A histidine on one helix of a Streptococcus glycosyltransferase lay among several side chains of a modelled nanobody, offering them both hydrogen bonds and a ring to lean against. That enzyme was the target, and the nanobody (a VHH) was the binder. Computation, rather than experiment, supplied every structure and binding outcome described here.

Target sequence: MKVNILMSTYNGQQFLAEQIRSIQDQSYTDWTLFIRDDGSSDNTKEILKDFEHQDSRIHLIDSDKSDNLGVIKSFHKLVNHHRADYYFFSDQDDVWLPNKLELSLKEAQNYLADLPLMVYM

Starting nanobody: QVQLQESGGGLVQAGGSLRLSCAASGTDFIIISSGWYRQAPGKERELVASITNGGITDYADSVKGRFTISRDNAKNTVYLQMNSLKPEDTAVYYCAVLVRYRGLPTLFKVYWGQGTQVTVSS

The predicted pose of the binder on its target:
């Protein structure tokens, strides 16, 4: 299963690296992280460029929008080029437990499998 | 699962108008965001317009001032009003929705419609 993770950043230099590392440390590894910066004035953009260079699963995307829903708007521009089975949204400062993706995907597979089966039976 | 039904396409003369509809059906979901896309023969599919659950809209430069995206939350339907149509607007138009299932609060899925043809004659 392919997972896309969407993150917005704004002046997150203090917490951002820890957040991205928590995504890199996930037990589930078949993910891509797309990050939109909302016009940071601190060291956030340089931190993001370093991660993009170091990890091929991390991509910076256009940051022309500066609202809380900017990542969701950016999703529509990405959907043609980056197919995924599931989407997650990540804050820049809410560290993920190592099994977050694994457990969330198991829950989703069970829920959706039961839902279609119940409808057709 | 969510199913999408597009409608409202057809043949129209340049300068004319069409209104596209995309109705979502299924169980236990919330639409977070919707988009209209188009694909002309031999071209990549492109985003035309998008609208969030909160009503924030975005448009491709080529359609600004001519197209209006809107939605009816009670009907789970998104609309694209297309005015002042040009031959260059000829394409198959697709809706796509980003949904959250009530039973899966941390995950989202994308669903696509089957497409509706819009043909603008000169």
């Amino acid at each position: 299963m392919k997972v896309n993770i969407l993150m917005s950043t704004y002046n997150g230099q203090q917490f951002l690296a820890e957040q991205i590392r928590s995504i890199q440390d996930q037990s589930y590894t078949d993910w891509t992280l797309f990050i939109r910066d909302d016009g940071s004035s601190d060291n956030t953009k340089e931190i993001l460029k370093d991660f993009e260079h170091q990890d091929s699963r991390i991509h910076l995307i256009d940051s022309d929008k500066s609202d809380n829903l900017g990542v969701i708007k950016s999703f529509h521009k990405l959907v043609n080029h980056h197919r995924a089975d599931y989407y997650f949204f990540s804050d820049q400062d809410d560290v993920w437990l190592p099994n977050k993706l694994e457990l969330s995907l198991k829950e989703a597979q069970n829920y959706l499998a039961d839902l279609p089966l119940m409808v057709y039976m | 699962q969510v199913q999408l039904q597009e409608s409202g396409g057809g043949l129209v003369q340049a300068g004319g108008s069409l209104r596209l509809s995309c109705a979502a059906s299924g169980t236990d979901f919330i639409i977070i965001s919707s988009g209209w896309y188009r694909q002309a023969p031999g071209k990549e599919r492109e985003l035309v317009a998008s609208i969030t659950n909160g009503g924030i809209t975005d448009y491709a430069d080529s359609v600004k001032g001519r197209f209006t995206i809107s939605r009816d939350n009670a009907k789970n339907t998104v609309y694209l009003q297309m005015n002042s149509l040009k031959p260059e607007d000829t394409a198959v138009y697709y809706c796509a929705v980003l949904v959250r299932y009530r039973g899966l609060p941390t995950l989202f899925k994308v669903y696509w419609g089957q497409g509706t043809q819009v043909t603008v004659s000169s």

Residues are numbered sequentially along each chain, without an antibody numbering scheme. The histidine was the target's H76, surrounded by the binder's S33, Y37, L47 and S50. The binder's CDR3 loop reached from the target's F75 and V79, across the strand running from Y86 to F89, to a second helix bearing A108, Y111 and L112. Each variant was made from the best design so far, and its mutations were kept only if it was predicted to bind better.

The L107->I variant seemed, in the model, to bind more strongly than the starting design. In CDR3, leucine had touched the target's Y86, F88, S104 and A108. Isoleucine kept all but A108, while the binder's W112 gained contact with the target's N80. These contacts did not clearly explain the gain, although a beta-branched side chain may have suited the neighboring strand. I107 was carried forward.

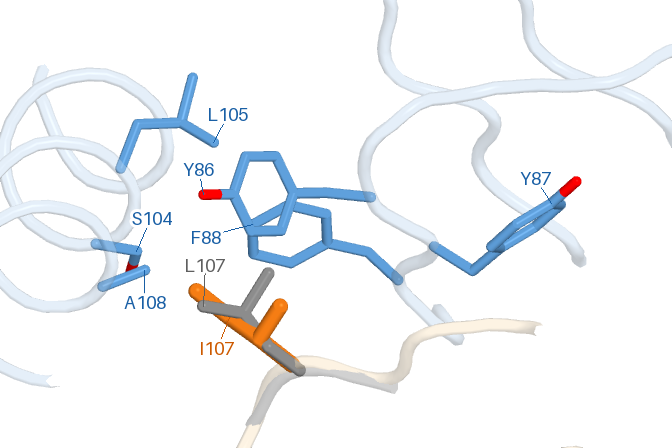
L107->I beside the target's Y86, F88, S104 and A108, with the old side chain gray, the new one orange and target residues blue. Dashes in these pictures mark polar contacts in a single prediction; some don't hold up in repeat predictions, and the text doesn't count them.

Relative to the best design so far, G35->V was predicted to bind worse. The CDR1 glycine had only grazed the target's H76, whereas valine pressed against it. The binder's S50 gained a hydrogen bond to H76, but Y37 lost one, R45 lost one to the target's N80, and D58 left the target's K73. The added bulk probably disturbed an already fitted polar network.

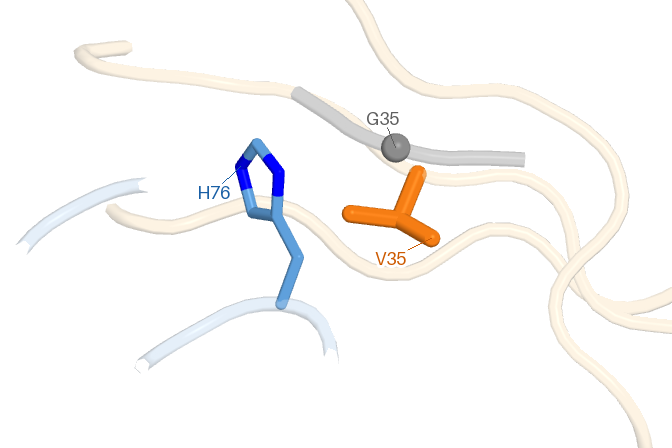
G35->V next to the target's H76.

Together, S33->I, L98->I and I107->R made the predicted binding far worse. No reliable pose emerged, so the new contacts were unknown. The mutations removed the hydroxyl that bonded to the target's H76, reshaped the leucine against its F75, and put a charge where isoleucine had met its Y86 and F88. Any of these could have been responsible.

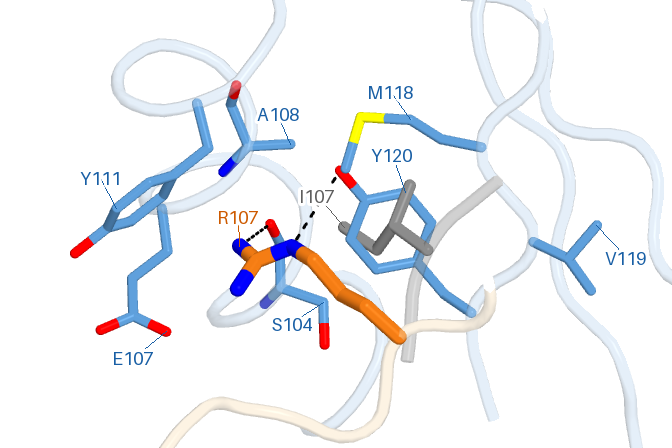
I107->R, with the target's S104, E107, A108 and Y111.

The combination of S33->T, L104->F and K109->R was expected to lower affinity greatly. Threonine kept the hydrogen bond to the target's H76 and also reached I72 and F75. In CDR3, phenylalanine lost leucine's contact with the target's Y111, and arginine stayed against Y86 but lost L112 and the bond to the D85 backbone. The binder's D58 also lost its salt bridge to the target's K73. No single cause could be separated out.

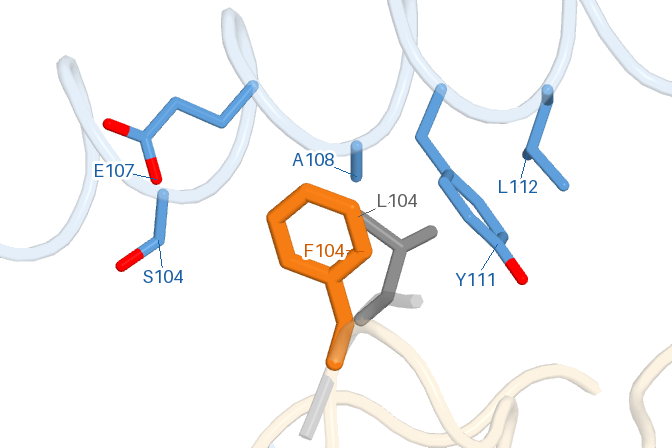
L104->F among the target's E107, A108, Y111 and L112.

With L104->W alone, modelled binding appeared greatly diminished. Leucine had rested on the target's E107, A108 and Y111. Tryptophan gave up E107 and extended to L112 and Y86, while the binder's K109 lost its own contact with Y86. The large, rigid indole may have crowded a neighbor, suggesting that this helical surface suited a smaller hydrophobic group.

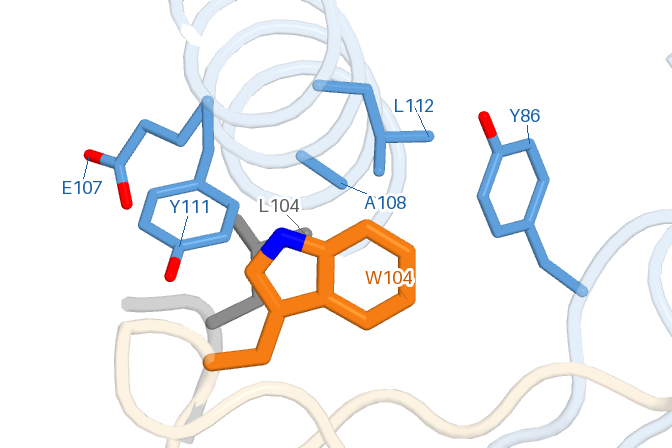
L104->W with the target's Y86, E107, A108, Y111 and L112.

The variant combining D28->N, L98->Y and I107->R seemed to bind far less strongly in the prediction. It could not be placed with confidence. Previously, the CDR1 aspartate had hydrogen-bonded to the target's Y111, and L98 had touched the target's F75. Arginine at 107 had now appeared in two poorly ranked variants, consistent with a charge being unwelcome beside aromatic rings, but it was never tested alone.

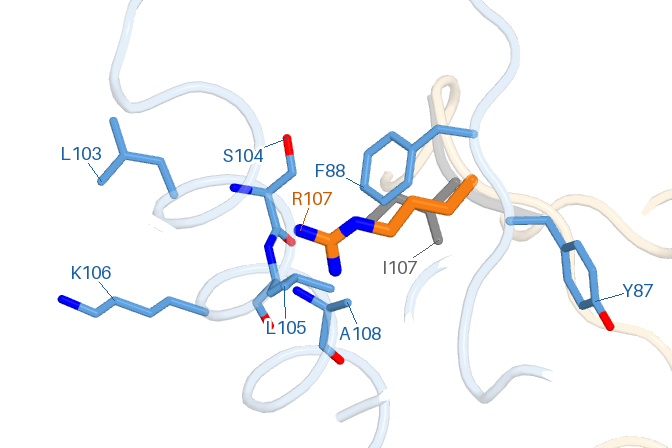
I107->R near the target's Y87, F88, S104 and A108, with the variant laid onto the earlier design's pose.

Compared with the best design so far, G26->M was predicted to bind far worse. This CDR1 glycine had scarcely reached the target's L117, and methionine found no consistent partner. The contacts did not account for so large a loss. Glycine permits backbone angles that other residues resist, so the loop's shape may have depended on it.

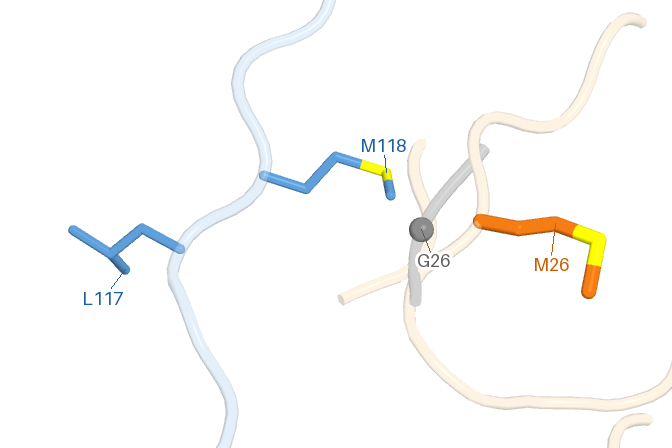
G26->M near the target's L117 and M118.

V110->F made the nanobody a better predicted binder. Valine, in CDR3, had lain against the target's F75, V79 and Y87. Phenylalanine retained these and reached H76, and the binder's S33 also settled against H76, although W112 lost the target's V79 and N80. The ring probably filled this largely aromatic patch more completely. F110 joined I107 in the best design so far.

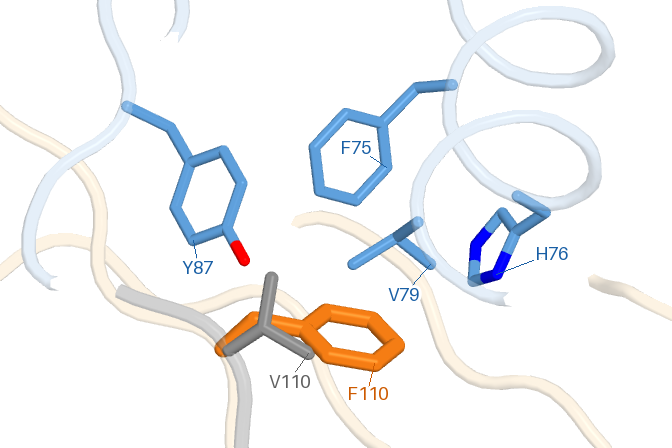
V110->F among the target's F75, H76, V79 and Y87.

G103->A was expected to leave affinity about the same. The CDR3 glycine's backbone hydrogen bond to the target's Y111 gave way to a nonpolar contact from alanine, and the binder's D28 lost its bond to the same tyrosine. The binder's Q3 and I107 picked up the target's Y120 and L105, respectively. Gains and losses apparently balanced, and glycine was retained.

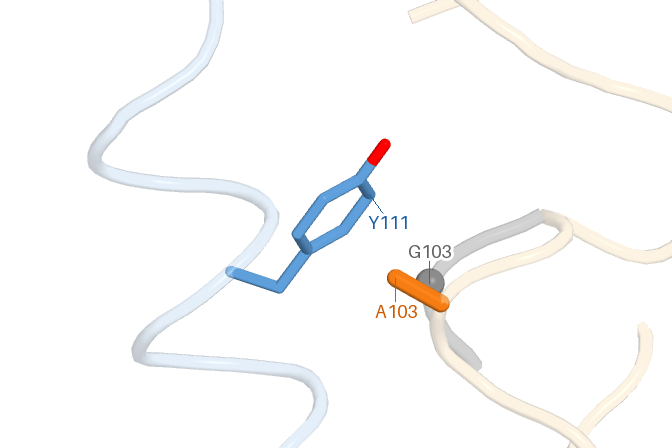
G103->A beside the target's Y111.

In the presence of S34->Q, I56->V and L98->R, predicted binding fell sharply. The model offered no dependable pose. Serine had been at the edge of the target's H76, the CDR2 isoleucine had touched L69, and leucine had lain against F75 and F89. Burying arginine between phenylalanines could be costly, but the other mutations may also have contributed.

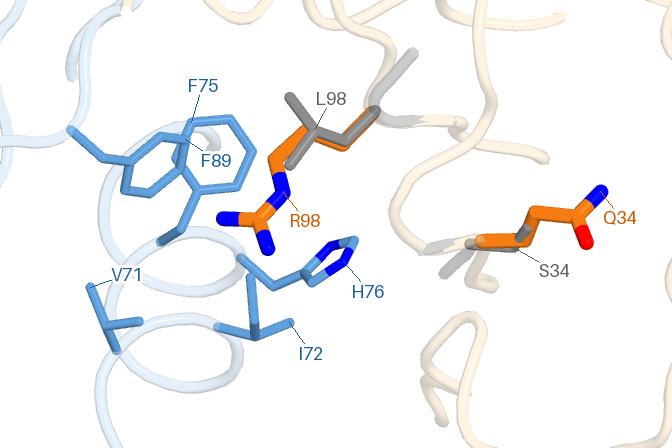
L98->R and S34->Q near the target's I72, F75, H76 and F89, with the variant laid onto the earlier design's pose.

The variant carrying D28->E, R102->K and L104->R seemed, by computation, to bind far less strongly. Its position on the target remained uncertain. The first two mutations conserved charge at residues that had bonded to or brushed the target's Y111. The third put a charge where leucine had covered the target's E107, A108, Y111 and L112. That was the most drastic chemical change, though its effect was not isolated.

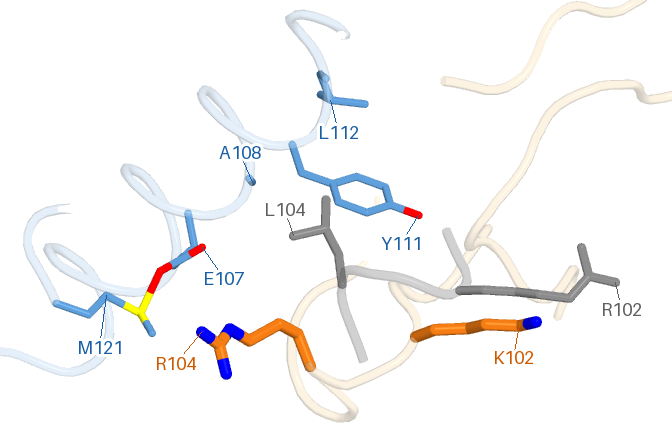
L104->R and R102->K, with the target's E107, A108, Y111 and L112.

Against the best design so far, D58->N was predicted to bind worse. The CDR2 aspartate had formed a salt bridge with the target's K73. Asparagine, similar in shape but neutral, still touched the lysine without pairing with its charge, which was the likeliest reason for the decline. Farther away, the binder's G103 lost its backbone bond to the target's Y111.

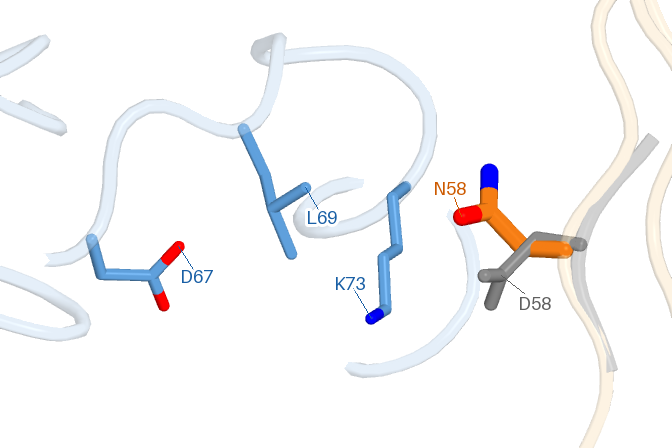
D58->N with the target's D67, L69 and K73.

F110->K made the modelled binding far worse. Lysine kept contact with the target's Y87 and bonded to the V79 backbone, but abandoned F75 and H76, and the whole pose shifted. The binder's S33 and Y37 lost hydrogen bonds to H76, while Y37 and S50 found new ones at the target's N80. Taken with the valine and phenylalanine results, this suggested that position 110 anchored the pose through hydrophobic contact.

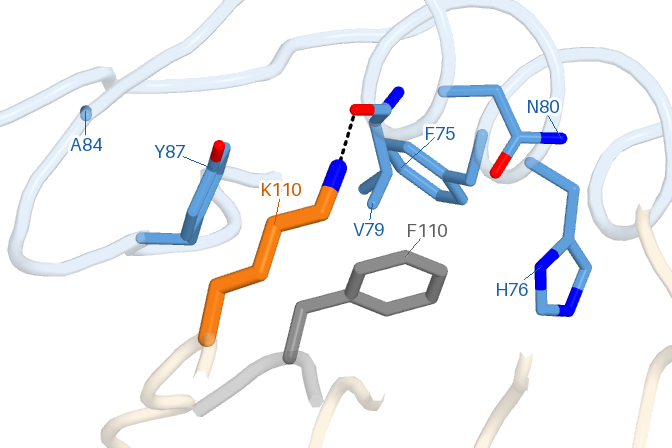
F110->K among the target's F75, H76, V79, N80 and Y87.

S33->R was expected to reduce affinity severely. Serine had hydrogen-bonded to the target's H76, whereas arginine lay along H76 and V79 and bonded to N80 instead. The binder's Y37 lost its bond to the H76 backbone, R45 lost one to N80, and F110 lost touch with H76. The long side chain appeared to intrude on partners that other residues already served.

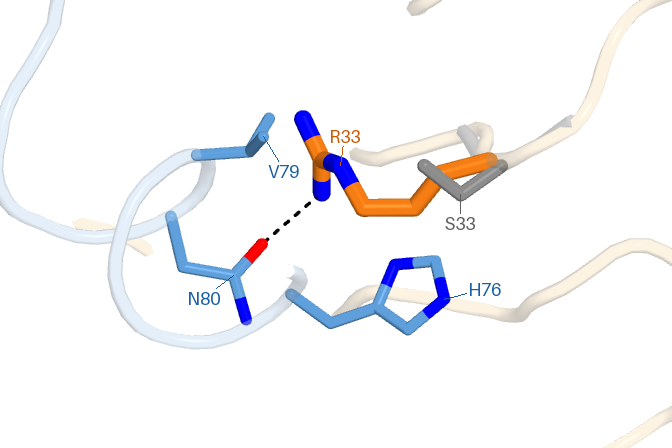
S33->R with the target's H76, V79 and N80, the old binder laid onto the new pose.

With T106->Y, computed binding appeared essentially unaffected. The CDR3 threonine had only skimmed the target's Y87, F88 and S104, and tyrosine likewise only skimmed Y87 and F88. The ring apparently found room but no useful partner, and it was not kept.

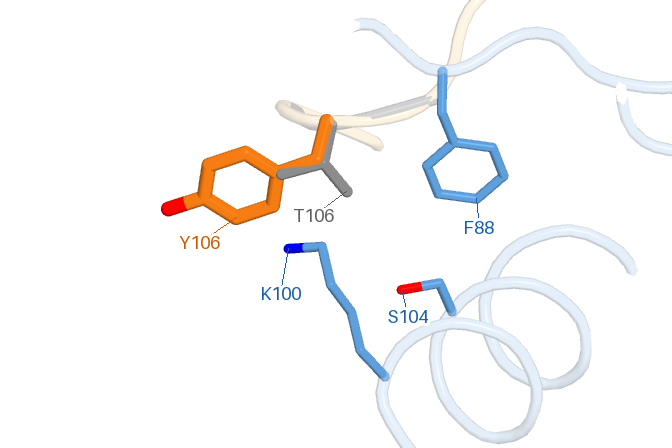
T106->Y near the target's F88, K100 and S104.

The variant with G103->A, T106->D and K109->L seemed, in the model, to bind more strongly than the best design so far. Aspartate formed a new salt bridge with the target's K100. Leucine kept lysine's contact with the target's Y86 but gave up the bond to the D85 backbone. Alanine again touched the target's Y111, and the binder's D28 again lost its bond there. Since G103->A alone had made little difference, the gain plausibly came from the salt bridge, the leucine or the combination. All three were kept.

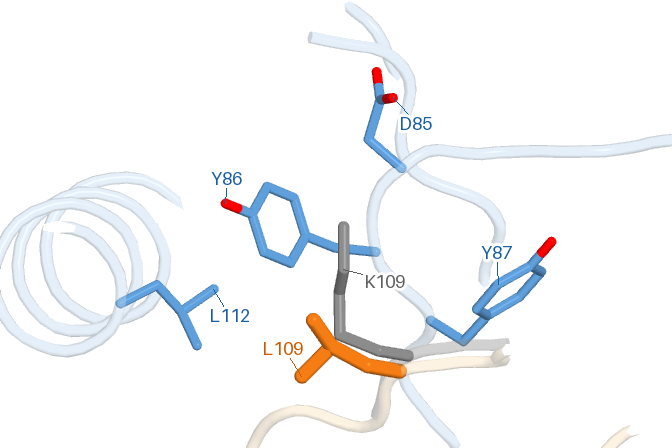
K109->L beside the target's D85, Y86, Y87 and L112.

This variant was the best design overall, carrying G103->A, T106->D, L107->I, K109->L and V110->F. It was predicted to bind far better than the starting nanobody, with a confidently modelled interface.

Final nanobody: QVQLQESGGGLVQAGGSLRLSCAASGTDFIIISSGWYRQAPGKERELVASITNGGITDYADSVKGRFTISRDNAKNTVYLQMNSLKPEDTAVYYCAVLVRYRALPDIFLFYWGQGTQVTVSS

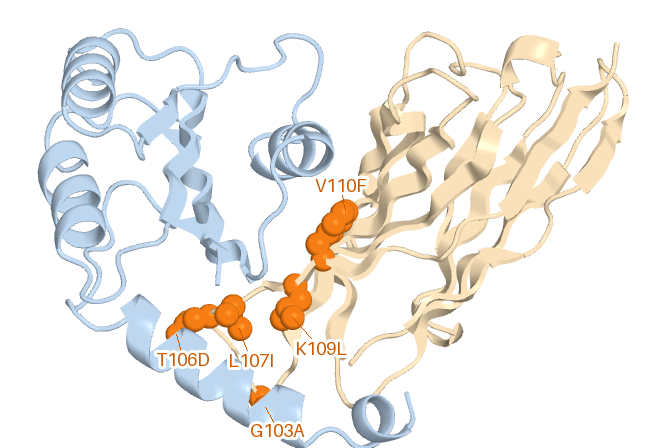
The final complex, with the target pale blue, the binder pale orange and the side chains that differ from the start as orange spheres.

The predictions favored a largely hydrophobic CDR3 on this target. Phenylalanine at binder position 110 suited the target's F75, H76, V79 and Y87, and isoleucine at 107 suited its Y86 and F88. Leucines at 98, 104 and 109 covered the target's F75 and F89, its second helix, and its Y86, respectively. The binder's F108, never mutated, paired its backbone with the target's Y87.

Around the target's H76 and N80, the models favored a small serine at binder position 33 and glycine at 35, leaving the hydrogen bonds of the framework residues Y37 and R45 undisturbed. They favored an acid at 58 facing the target's K73, and possibly another at 106 facing its K100. They disfavored methionine in place of G26, extra bulk at 33, 35 or 104, and lysine at 110. Arginine at 98, 104 or 107 was also suspect, although that evidence came only from combined mutations.